# Designing a minibinder for methanol dehydrogenase activator

The target is methanol dehydrogenase activator from Bacillota, or possibly one domain of it.

Target sequence: MEKKIDSHLIYDGKIIKVYKDTVKCENGNEAFREVVRHHGGVGVLAIIDNKILLVKQYRYPNATDTLEIPAGKLELGEDTKLCALRELEEETGYSAKSITQIAKFLPTPGYSDEWLYVYEANDVFKVENPLSCDEDEEIEVVAIDIDKAYQKVVNGEIFDSKTMIAIMHAYINKKNI

Starting binder sequence: SQRLSERVRDPAERRRVRAILKVAYKGYRSRAEALFREIRAGGFGGDELARKRAELDALADNYALNRYNYEDLR

A model of the two together, with the target as the first chain:
Amino acid sequence: MEKKIDSHLIYDGKIIKVYKDTVKCENGNEAFREVVRHHGGVGVLAIIDNKILLVKQYRYPNATDTLEIPAGKLELGEDTKLCALRELEEETGYSAKSITQIAKFLPTPGYSDEWLYVYEANDVFKVENPLSCDEDEEIEVVAIDIDKAYQKVVNGEIFDSKTMIAIMHAYINKKNI
Amino acid sequence: SQRLSERVRDPAERRRVRAILKVAYKGYRSRAEALFREIRAGGFGGDELARKRAELDALADNYALNRYNYEDLR
């Protein structure tokens, strides 16, 4: 257990806050901890006709296109189930009769307090007048067969953590009870 | 179980039921958002917090189901 002695806000951003904390370690020594505060996010595994719904989008930090499950940032005071349903609809035009949490994990515990949640959508259906995403974002919806999506994970073509978890979940369930 | 669209076939009845469902799923969403803000404001623990979280989960599920039935009747 480490006890916070002091906290210095370095950057106060729209999405993240960055702190440099001074902590007292169990051995009595002081150390610095660089902490990124983030509200976290949710992602949704949606399967239609044995195909996983993915979105193709550009990720600036790594200057690369990614294939990801529909996902979005949690707002302060937002429920994770409602966020999951909102993001699925906004990004794909689909919703679900019900959703079930299939994962909760820390993507970067070494310096961020962010949690990610993955839900599976049950009885996925297309919405007539869906909620729309931001106009300045380009999002392409791609449906990929479960086996093919799994091969893309193995081949390193899909490398987003929440998406790899969702695809592995779908692949395991296809092969198991 | 049987889809609502298989039981409600008359177009005028569908419009009436859809209007009811729209009010319902929007109401569940609003109530869930309010309850979540209440939980985030704090002051609850133990069994009371557990009951509020279960209520929130049920509200979110009812939102999804009523939205599904609304769209099924289009």

The site covers a target helix (Lys81, Leu82, Leu85, Arg86, Glu89), strand residues including Lys97 and Phe125, and loops around Glu75 to Asp79 and Asp123 to Leu131. The binder is a 74-residue minibinder that faces it with two helices.

All structures and binding outcomes here are computed, and none is measured. Each mutant is made from, and compared with, the best design so far, called the incumbent.

## 1. Ala60 to Ile and Glu71 to Asn

Problem: In the binder's second helix, Ala60 touches target Leu82. Glu71 contacts target Phe125 and Val127 and hydrogen-bonds to the backbone of Glu128, close to its negative charge. Do Ala60 to Ile and Glu71 to Asn damage the interface?

Solution: No, predicted binding benefits, and this mutant becomes the incumbent. Ile60 reaches both Lys81 and Leu82, while Asn71 loses Val127 but keeps Phe125 and the hydrogen bond. Fuller packing or reduced repulsion could be responsible.

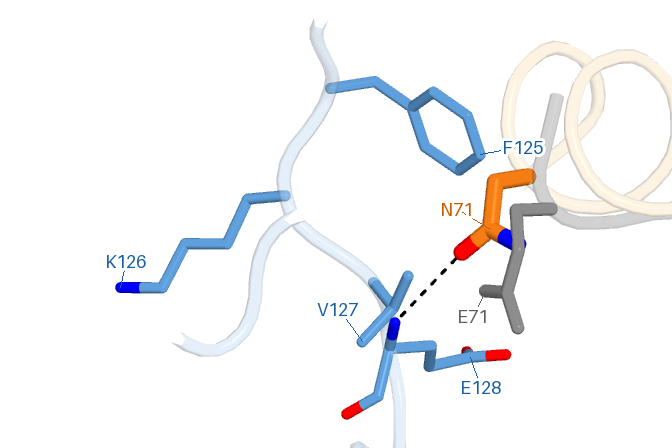
Glu71 to Asn near target Phe125 and Glu128, with the old side chain gray, the new one orange and target residues blue. Only one of the repeated predictions is pictured each time, with dashes for its possible hydrogen bonds; some don't hold up in repeat predictions, and the text doesn't count them.

## 2. Arg67 to Thr

Problem: Binder Arg67, in the second helix, forms a salt bridge with target Glu89. Is binding better with Arg67 to Thr?

Solution: No, it is predicted to be worse, so the incumbent stays. Thr67 rests against Phe125 without the salt bridge. That loss may contribute, as may threonine's short, branched shape, which suits helices poorly.

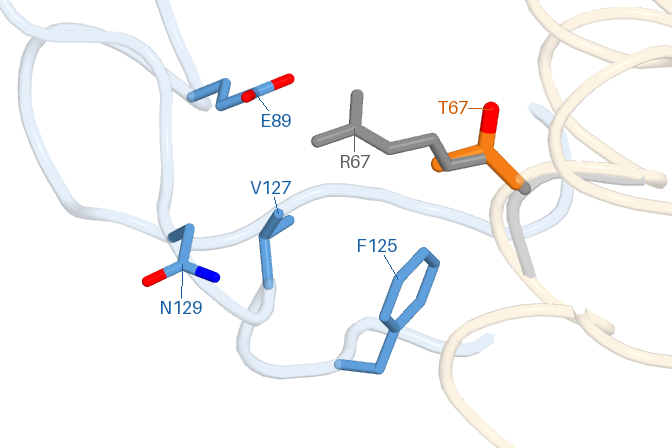
Arg67 to Thr near target Glu89 and Phe125.

## 3. Glu33 to Trp and Tyr68 to Asp

Problem: The binder's first-helix Glu33 grazes target Leu82, and its second-helix Tyr68 lies against Lys97 and Phe125. Do Glu33 to Trp and Tyr68 to Asp make it stick better?

Solution: No, they make predicted binding much worse and are dropped. No reliable bound arrangement emerges. Losing Tyr68's aromatic surface is a plausible cause, though the pair cannot be separated here.

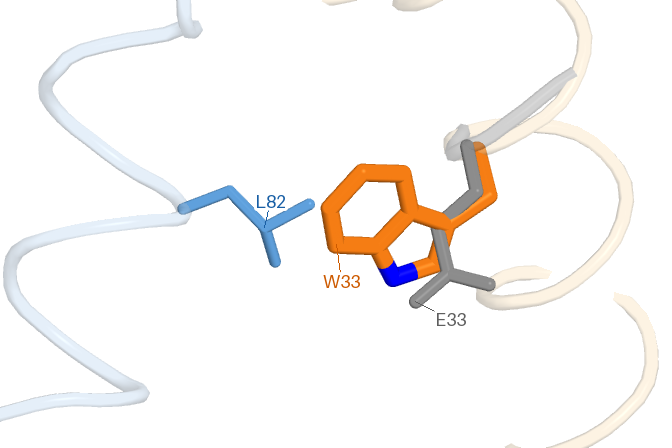
Glu33 to Trp near target Leu82, overlaid on the incumbent's pose.

## 4. Leu56 to Tyr and Arg74 to His

Problem: Binder Leu56, in the second helix, brushes target Asp79, and terminal Arg74 hydrogen-bonds to the Lys126 backbone. How do Leu56 to Tyr and Arg74 to His change binding?

Solution: They severely erode predicted binding, and neither is kept. The model cannot place this mutant with confidence, so contacts offer no explanation.

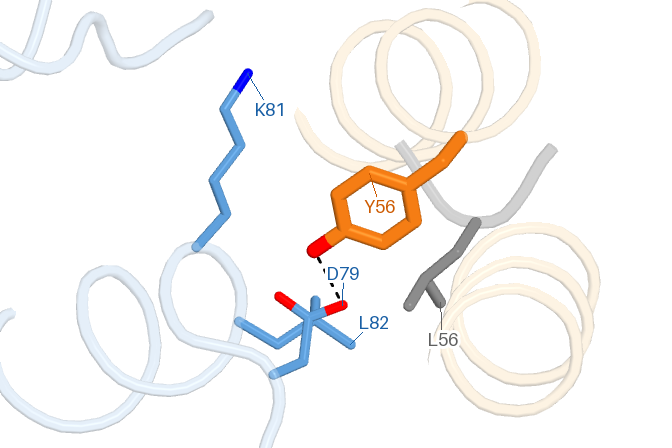
Leu56 to Tyr near target Asp79, Lys81 and Leu82.

## 5. Phe36 to Asp

Problem: Binder Phe36, in the first helix, lies across target Gly77, Glu78 and Asp79. Is Phe36 to Asp enhancing, neutral or detrimental?

Solution: Strongly enhancing in the prediction, making this the new incumbent. Asp36 touches Glu78 and Leu82 and hydrogen-bonds to the Asp79 backbone. Binder Arg40 also gains contact with Glu78, and Arg67 with Val127. This polar loop apparently favors a backbone hydrogen bond over a hydrophobic ring, despite the like charge of Glu78.

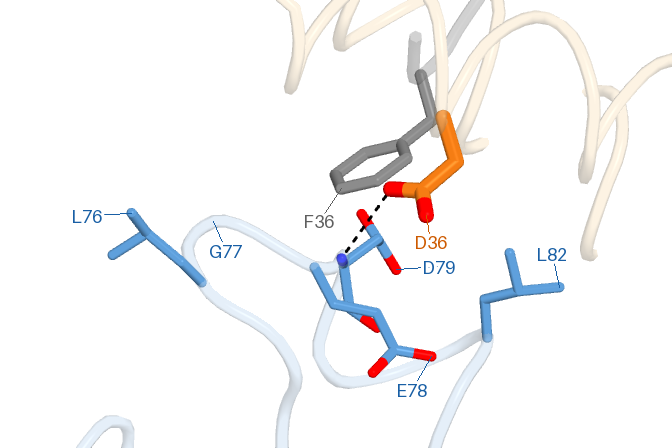
Phe36 to Asp near target Glu78, Asp79 and Leu82.

## 6. Tyr68 to Met

Problem: Binder Tyr68 now contacts target Lys97, Asp123 and Phe125. Does Tyr68 to Met damage the interface?

Solution: Yes, predicted binding suffers badly, and tyrosine stays. Met68 keeps Lys97 and Phe125 but misses Asp123. Although binder Tyr63 gains a hydrogen bond to Glu89, Leu65 leaves Lys97, and Asp57 loses its salt bridge to Lys81 and sits near negative Asp79. The ring may help seat the whole second helix.

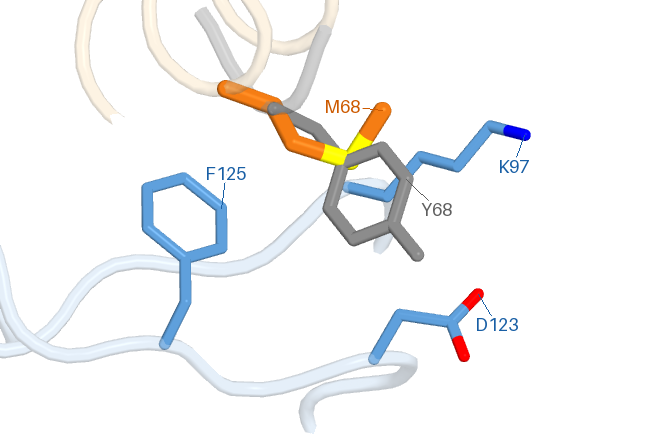
Tyr68 to Met near target Lys97, Asp123 and Phe125.

## 7. Ala32 to Thr and Tyr68 to Glu

Problem: The binder's first-helix Ala32 just reaches target Leu82, while Tyr68 spans Lys97, Asp123 and Phe125. Is binding better with Ala32 to Thr and Tyr68 to Glu?

Solution: No, it is predicted to be far worse, and both are discarded. The docking is uncertain. Glutamate removes the ring and could repel Asp123, but Thr32 may share the blame.

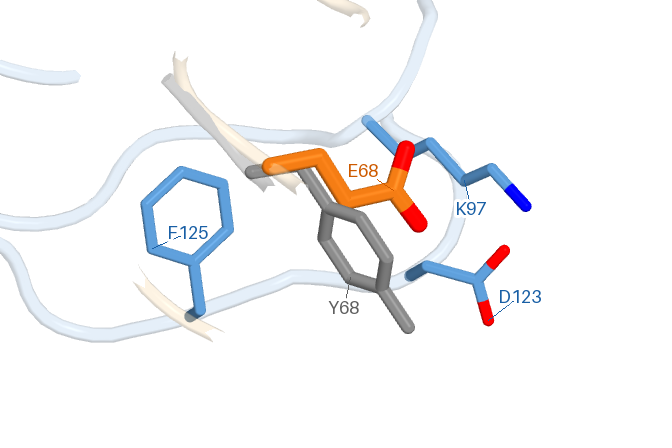
Tyr68 to Glu near target Lys97, Asp123 and Phe125, overlaid on the incumbent's pose.

## 8. Arg74 to Val

Problem: The binder's last residue, Arg74, now rests against target Glu128. Does Arg74 to Val make the binder stick better?

Solution: No, predicted binding stays roughly where it was, and the incumbent remains. Val74 only skims Glu128, suggesting that this terminal contact contributes little.

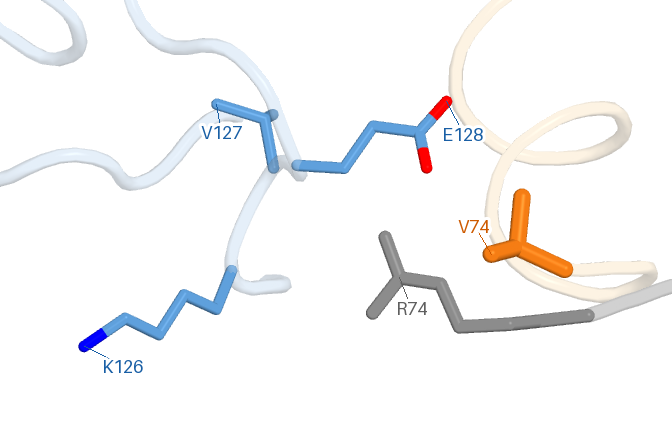
Arg74 to Val near target Lys126, Val127 and Glu128.

## 9. Ala32 to Trp and Arg67 to His

Problem: Binder Ala32 grazes target Leu82, and Arg67 pairs with Glu89 while touching Phe125 and Val127. How do Ala32 to Trp and Arg67 to His change binding?

Solution: They sharply weaken predicted binding and are rejected. No dependable complex is found. Tryptophan may crowd an alanine-sized space, but histidine's part is unknown.

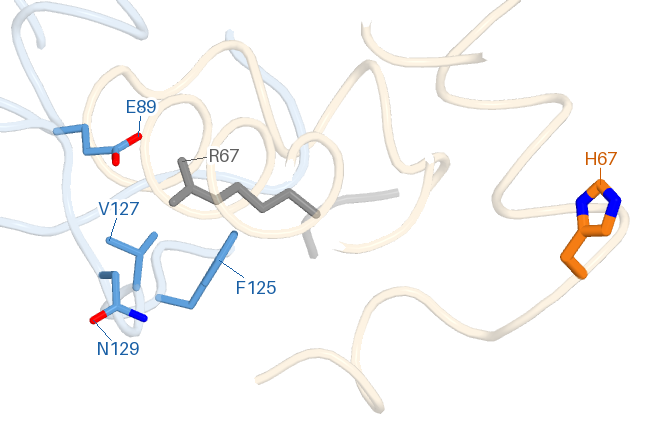
Arg67 to His near target Glu89, Phe125 and Val127, overlaid on the incumbent's pose.

## 10. Leu56 to Glu

Problem: Binder Leu56 sits against target Asp79. Is Leu56 to Glu enhancing, neutral or detrimental?

Solution: Highly detrimental in the prediction, so leucine stays. Glu56 still touches Asp79, bringing negative charges together. Repulsion is a likely cause, with no new backbone hydrogen bond like Asp36's to offset it.

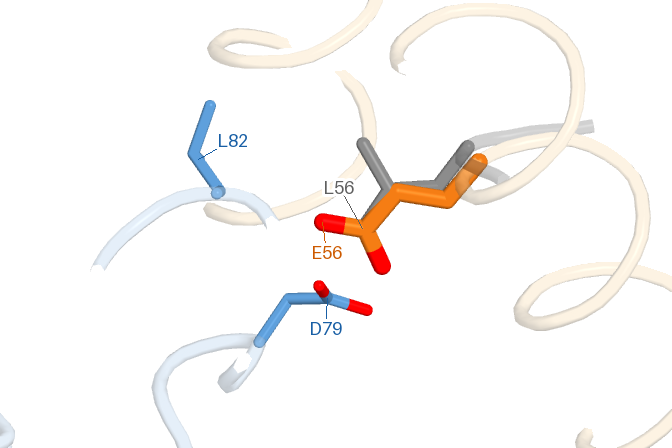
Leu56 to Glu near target Asp79 and Leu82.

## 11. Ala32 to Phe

Problem: Binder Ala32 makes only glancing contact with target Leu82. Does Ala32 to Phe damage the interface?

Solution: Yes, predicted binding suffers greatly, and alanine stays. Phe32 lies against Leu82, and binder Arg67 gains a hydrogen bond to the Asn129 backbone. However, binder Asp36 and Arg40 lose their hydrogen bonds to the backbones of Asp79 and Leu76. The added bulk probably shifts the first helix against that loop.

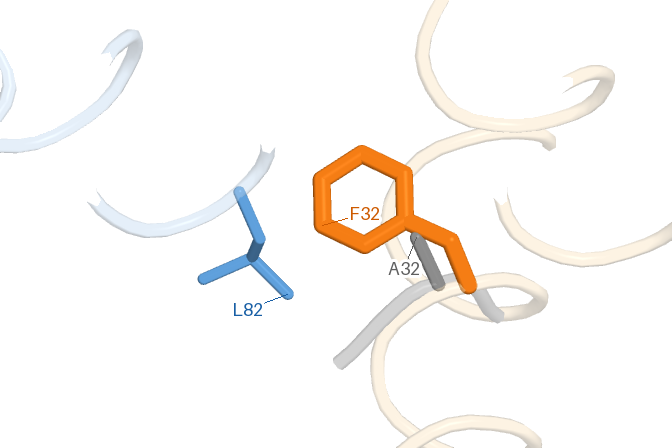
Ala32 to Phe near target Leu82.

## 12. Ala64 to His

Problem: Binder Ala64, in the second helix, lightly touches target Leu85, Ala96 and Lys97. Is binding better with Ala64 to His?

Solution: No, it is predicted to be much worse, and alanine is retained. The mutant has no well-defined placement. A ring probably cannot fit where the helix passes so close to the target.

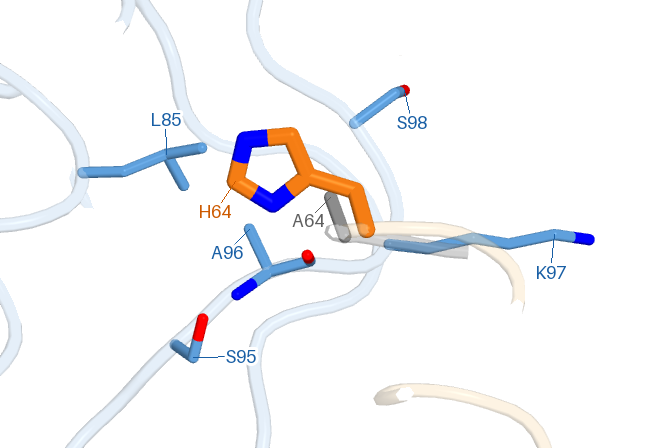
Ala64 to His near target Leu85, Ala96 and Lys97, overlaid on the incumbent's pose.

## 13. Leu65 to Phe

Problem: Binder Leu65, in the second helix, leans on target Lys97. Does Leu65 to Phe make the binder stick better?

Solution: No, predicted binding is about the same, so leucine stays. Phe65 makes the same contact, and either hydrophobic side chain can presumably cover the lysine's hydrocarbon stem.

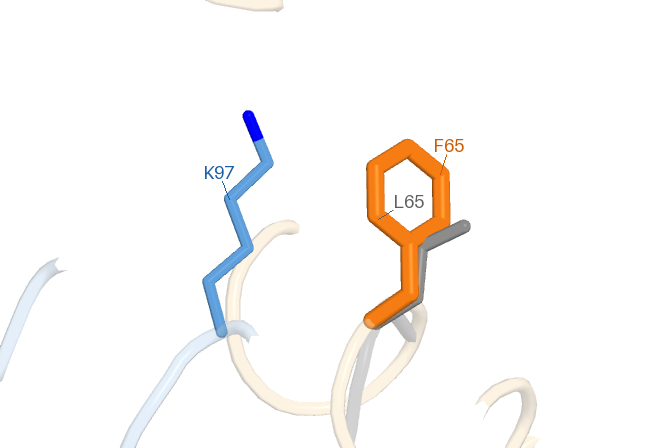
Leu65 to Phe near target Lys97.

## 14. Glu33 to Tyr and Arg67 to Gln

Problem: Binder Glu33 brushes target Leu82, while Arg67 contacts Phe125 and Val127 and forms its salt bridge with Glu89. How do Glu33 to Tyr and Arg67 to Gln change binding?

Solution: They boost predicted binding, and both enter the incumbent. Tyr33 lies against Leu82 and Arg86, while Gln67 keeps only Phe125. The new aromatic packing may help, though neither substitution is tested alone. The Glu89 salt bridge is evidently dispensable here.

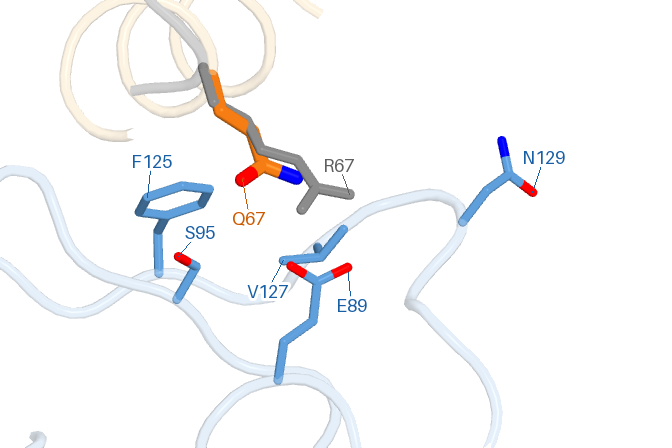
Arg67 to Gln near target Glu89, Phe125 and Val127.

## 15. Tyr68 to Lys

Problem: Binder Tyr68 still meets target Lys97, Asp123 and Phe125. Is Tyr68 to Lys enhancing, neutral or detrimental?

Solution: Very detrimental in the prediction, so tyrosine remains. Lys68 keeps Lys97 and Phe125 but misses Asp123. Binder Gln67 gains a hydrogen bond to Ser95, but Asp57 loses its Lys81 salt bridge and Asn71 its Glu128 hydrogen bond. As with methionine, a flexible chain seems unable to replace the ring.

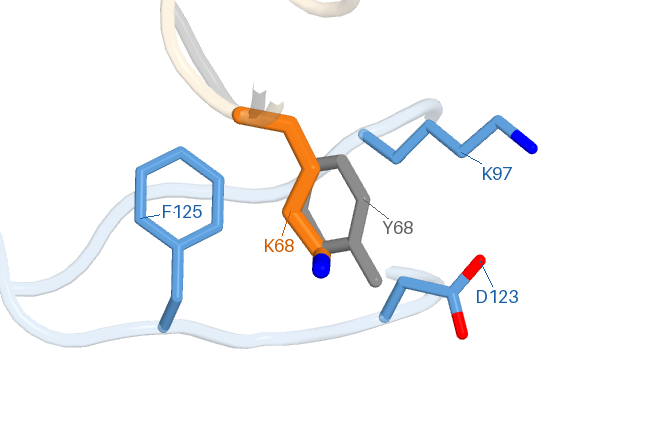
Tyr68 to Lys near target Lys97, Asp123 and Phe125.

## 16. Tyr33 to Trp

Problem: Binder Tyr33 covers target Leu82 and Arg86. Does Tyr33 to Trp damage the interface?

Solution: No, predicted binding holds about level, and the incumbent stays. Trp33 keeps Leu82 and trades Arg86 for Leu131, while polar contacts rearrange elsewhere. Either ring seems to fit, which points to Asp68 as the likelier problem in mutant 3.

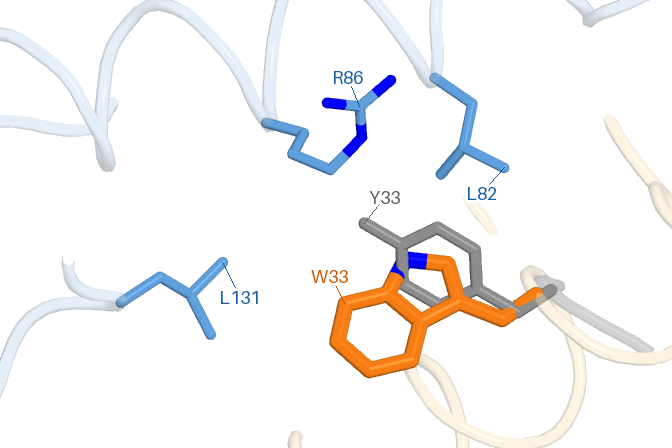
Tyr33 to Trp near target Leu82, Arg86 and Leu131.

## 17. Arg40 to His and Ile60 to Asp

Problem: The binder's first-helix Arg40 contacts target Glu75, Gly77 and Glu78 and hydrogen-bonds to the Leu76 backbone. Ile60 rests on Lys81 and Leu82. Is binding better with Arg40 to His and Ile60 to Asp?

Solution: No, it is predicted to be far worse, and neither is kept. No trustworthy arrangement results. Histidine lacks arginine's reach and steady positive charge, and aspartate suits Leu82 poorly, so either could be responsible.

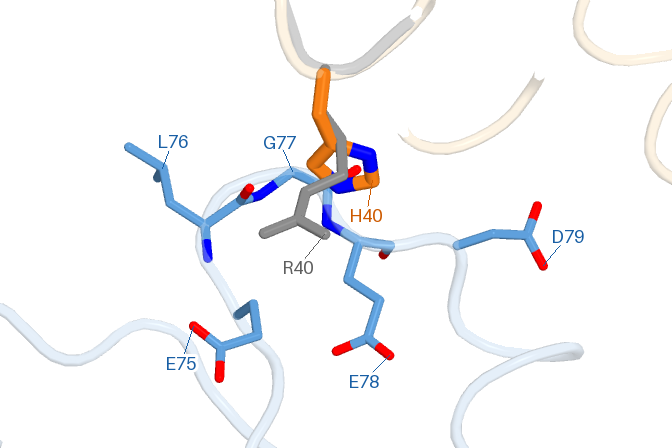
Arg40 to His near target Glu75, Leu76 and Glu78, overlaid on the incumbent's pose.

## 18. Asn71 to Glu

Problem: Binder Asn71 touches target Phe125 and hydrogen-bonds to the Glu128 backbone. Does Asn71 to Glu make the binder stick better?

Solution: No, predicted binding hardly moves, and asparagine stays. Glu71 keeps both interactions and regains Val127, while a new salt bridge from binder Arg74 to Glu128 may offset the returning like charge. This suggests that Ile60 drove the gain in mutant 1, although the surrounding design has since changed.

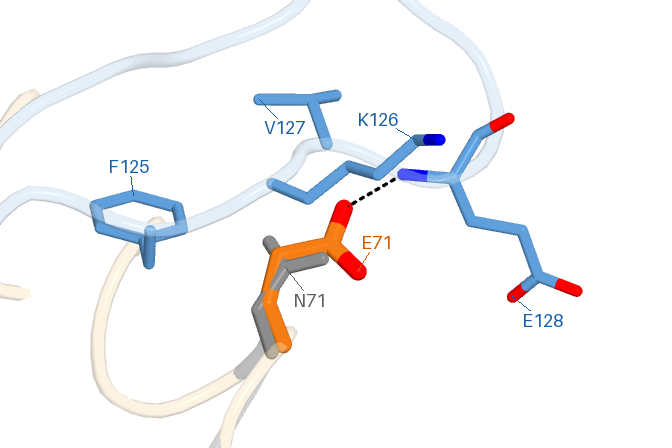
Asn71 to Glu near target Phe125, Val127 and Glu128.

## What this target wants from a binder

The best design is mutant 14, which carries Glu33 to Tyr, Phe36 to Asp, Ala60 to Ile, Arg67 to Gln and Glu71 to Asn. It is predicted to bind far better than the start, with a confidently modelled interface.

Final binder sequence: SQRLSERVRDPAERRRVRAILKVAYKGYRSRAYALDREIRAGGFGGDELARKRAELDALIDNYALNQYNYNDLR

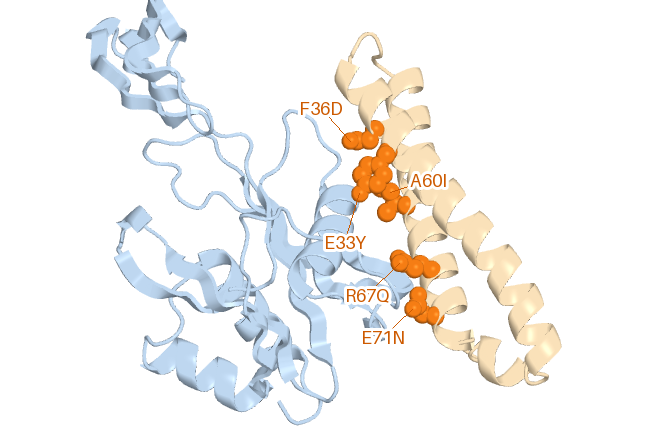
The final complex, with the target pale blue, the binder pale orange and side chains that differ from the start as orange spheres.

At the target's acidic loop, the predictions favor backbone hydrogen bonds, supplied by binder Asp36 and Arg40. Around target Leu82, they appear to favor hydrophobic Ile60 and an aromatic residue at binder position 33. Against target Lys97, Asp123 and Phe125, they strongly favor Tyr68 over every replacement tried. Binder Asp57 and Asp61 form salt bridges with target Lys81, as Arg18 does with Glu128, though none is tested directly.

Binder positions 65, 71 and 74 tolerate some change, and position 67 can do without its salt bridge, though threonine fares worse than arginine. The predictions argue against enlarging binder Ala32 or Ala64, replacing Leu56 with an acid beside target Asp79, and giving up the ring of Tyr68.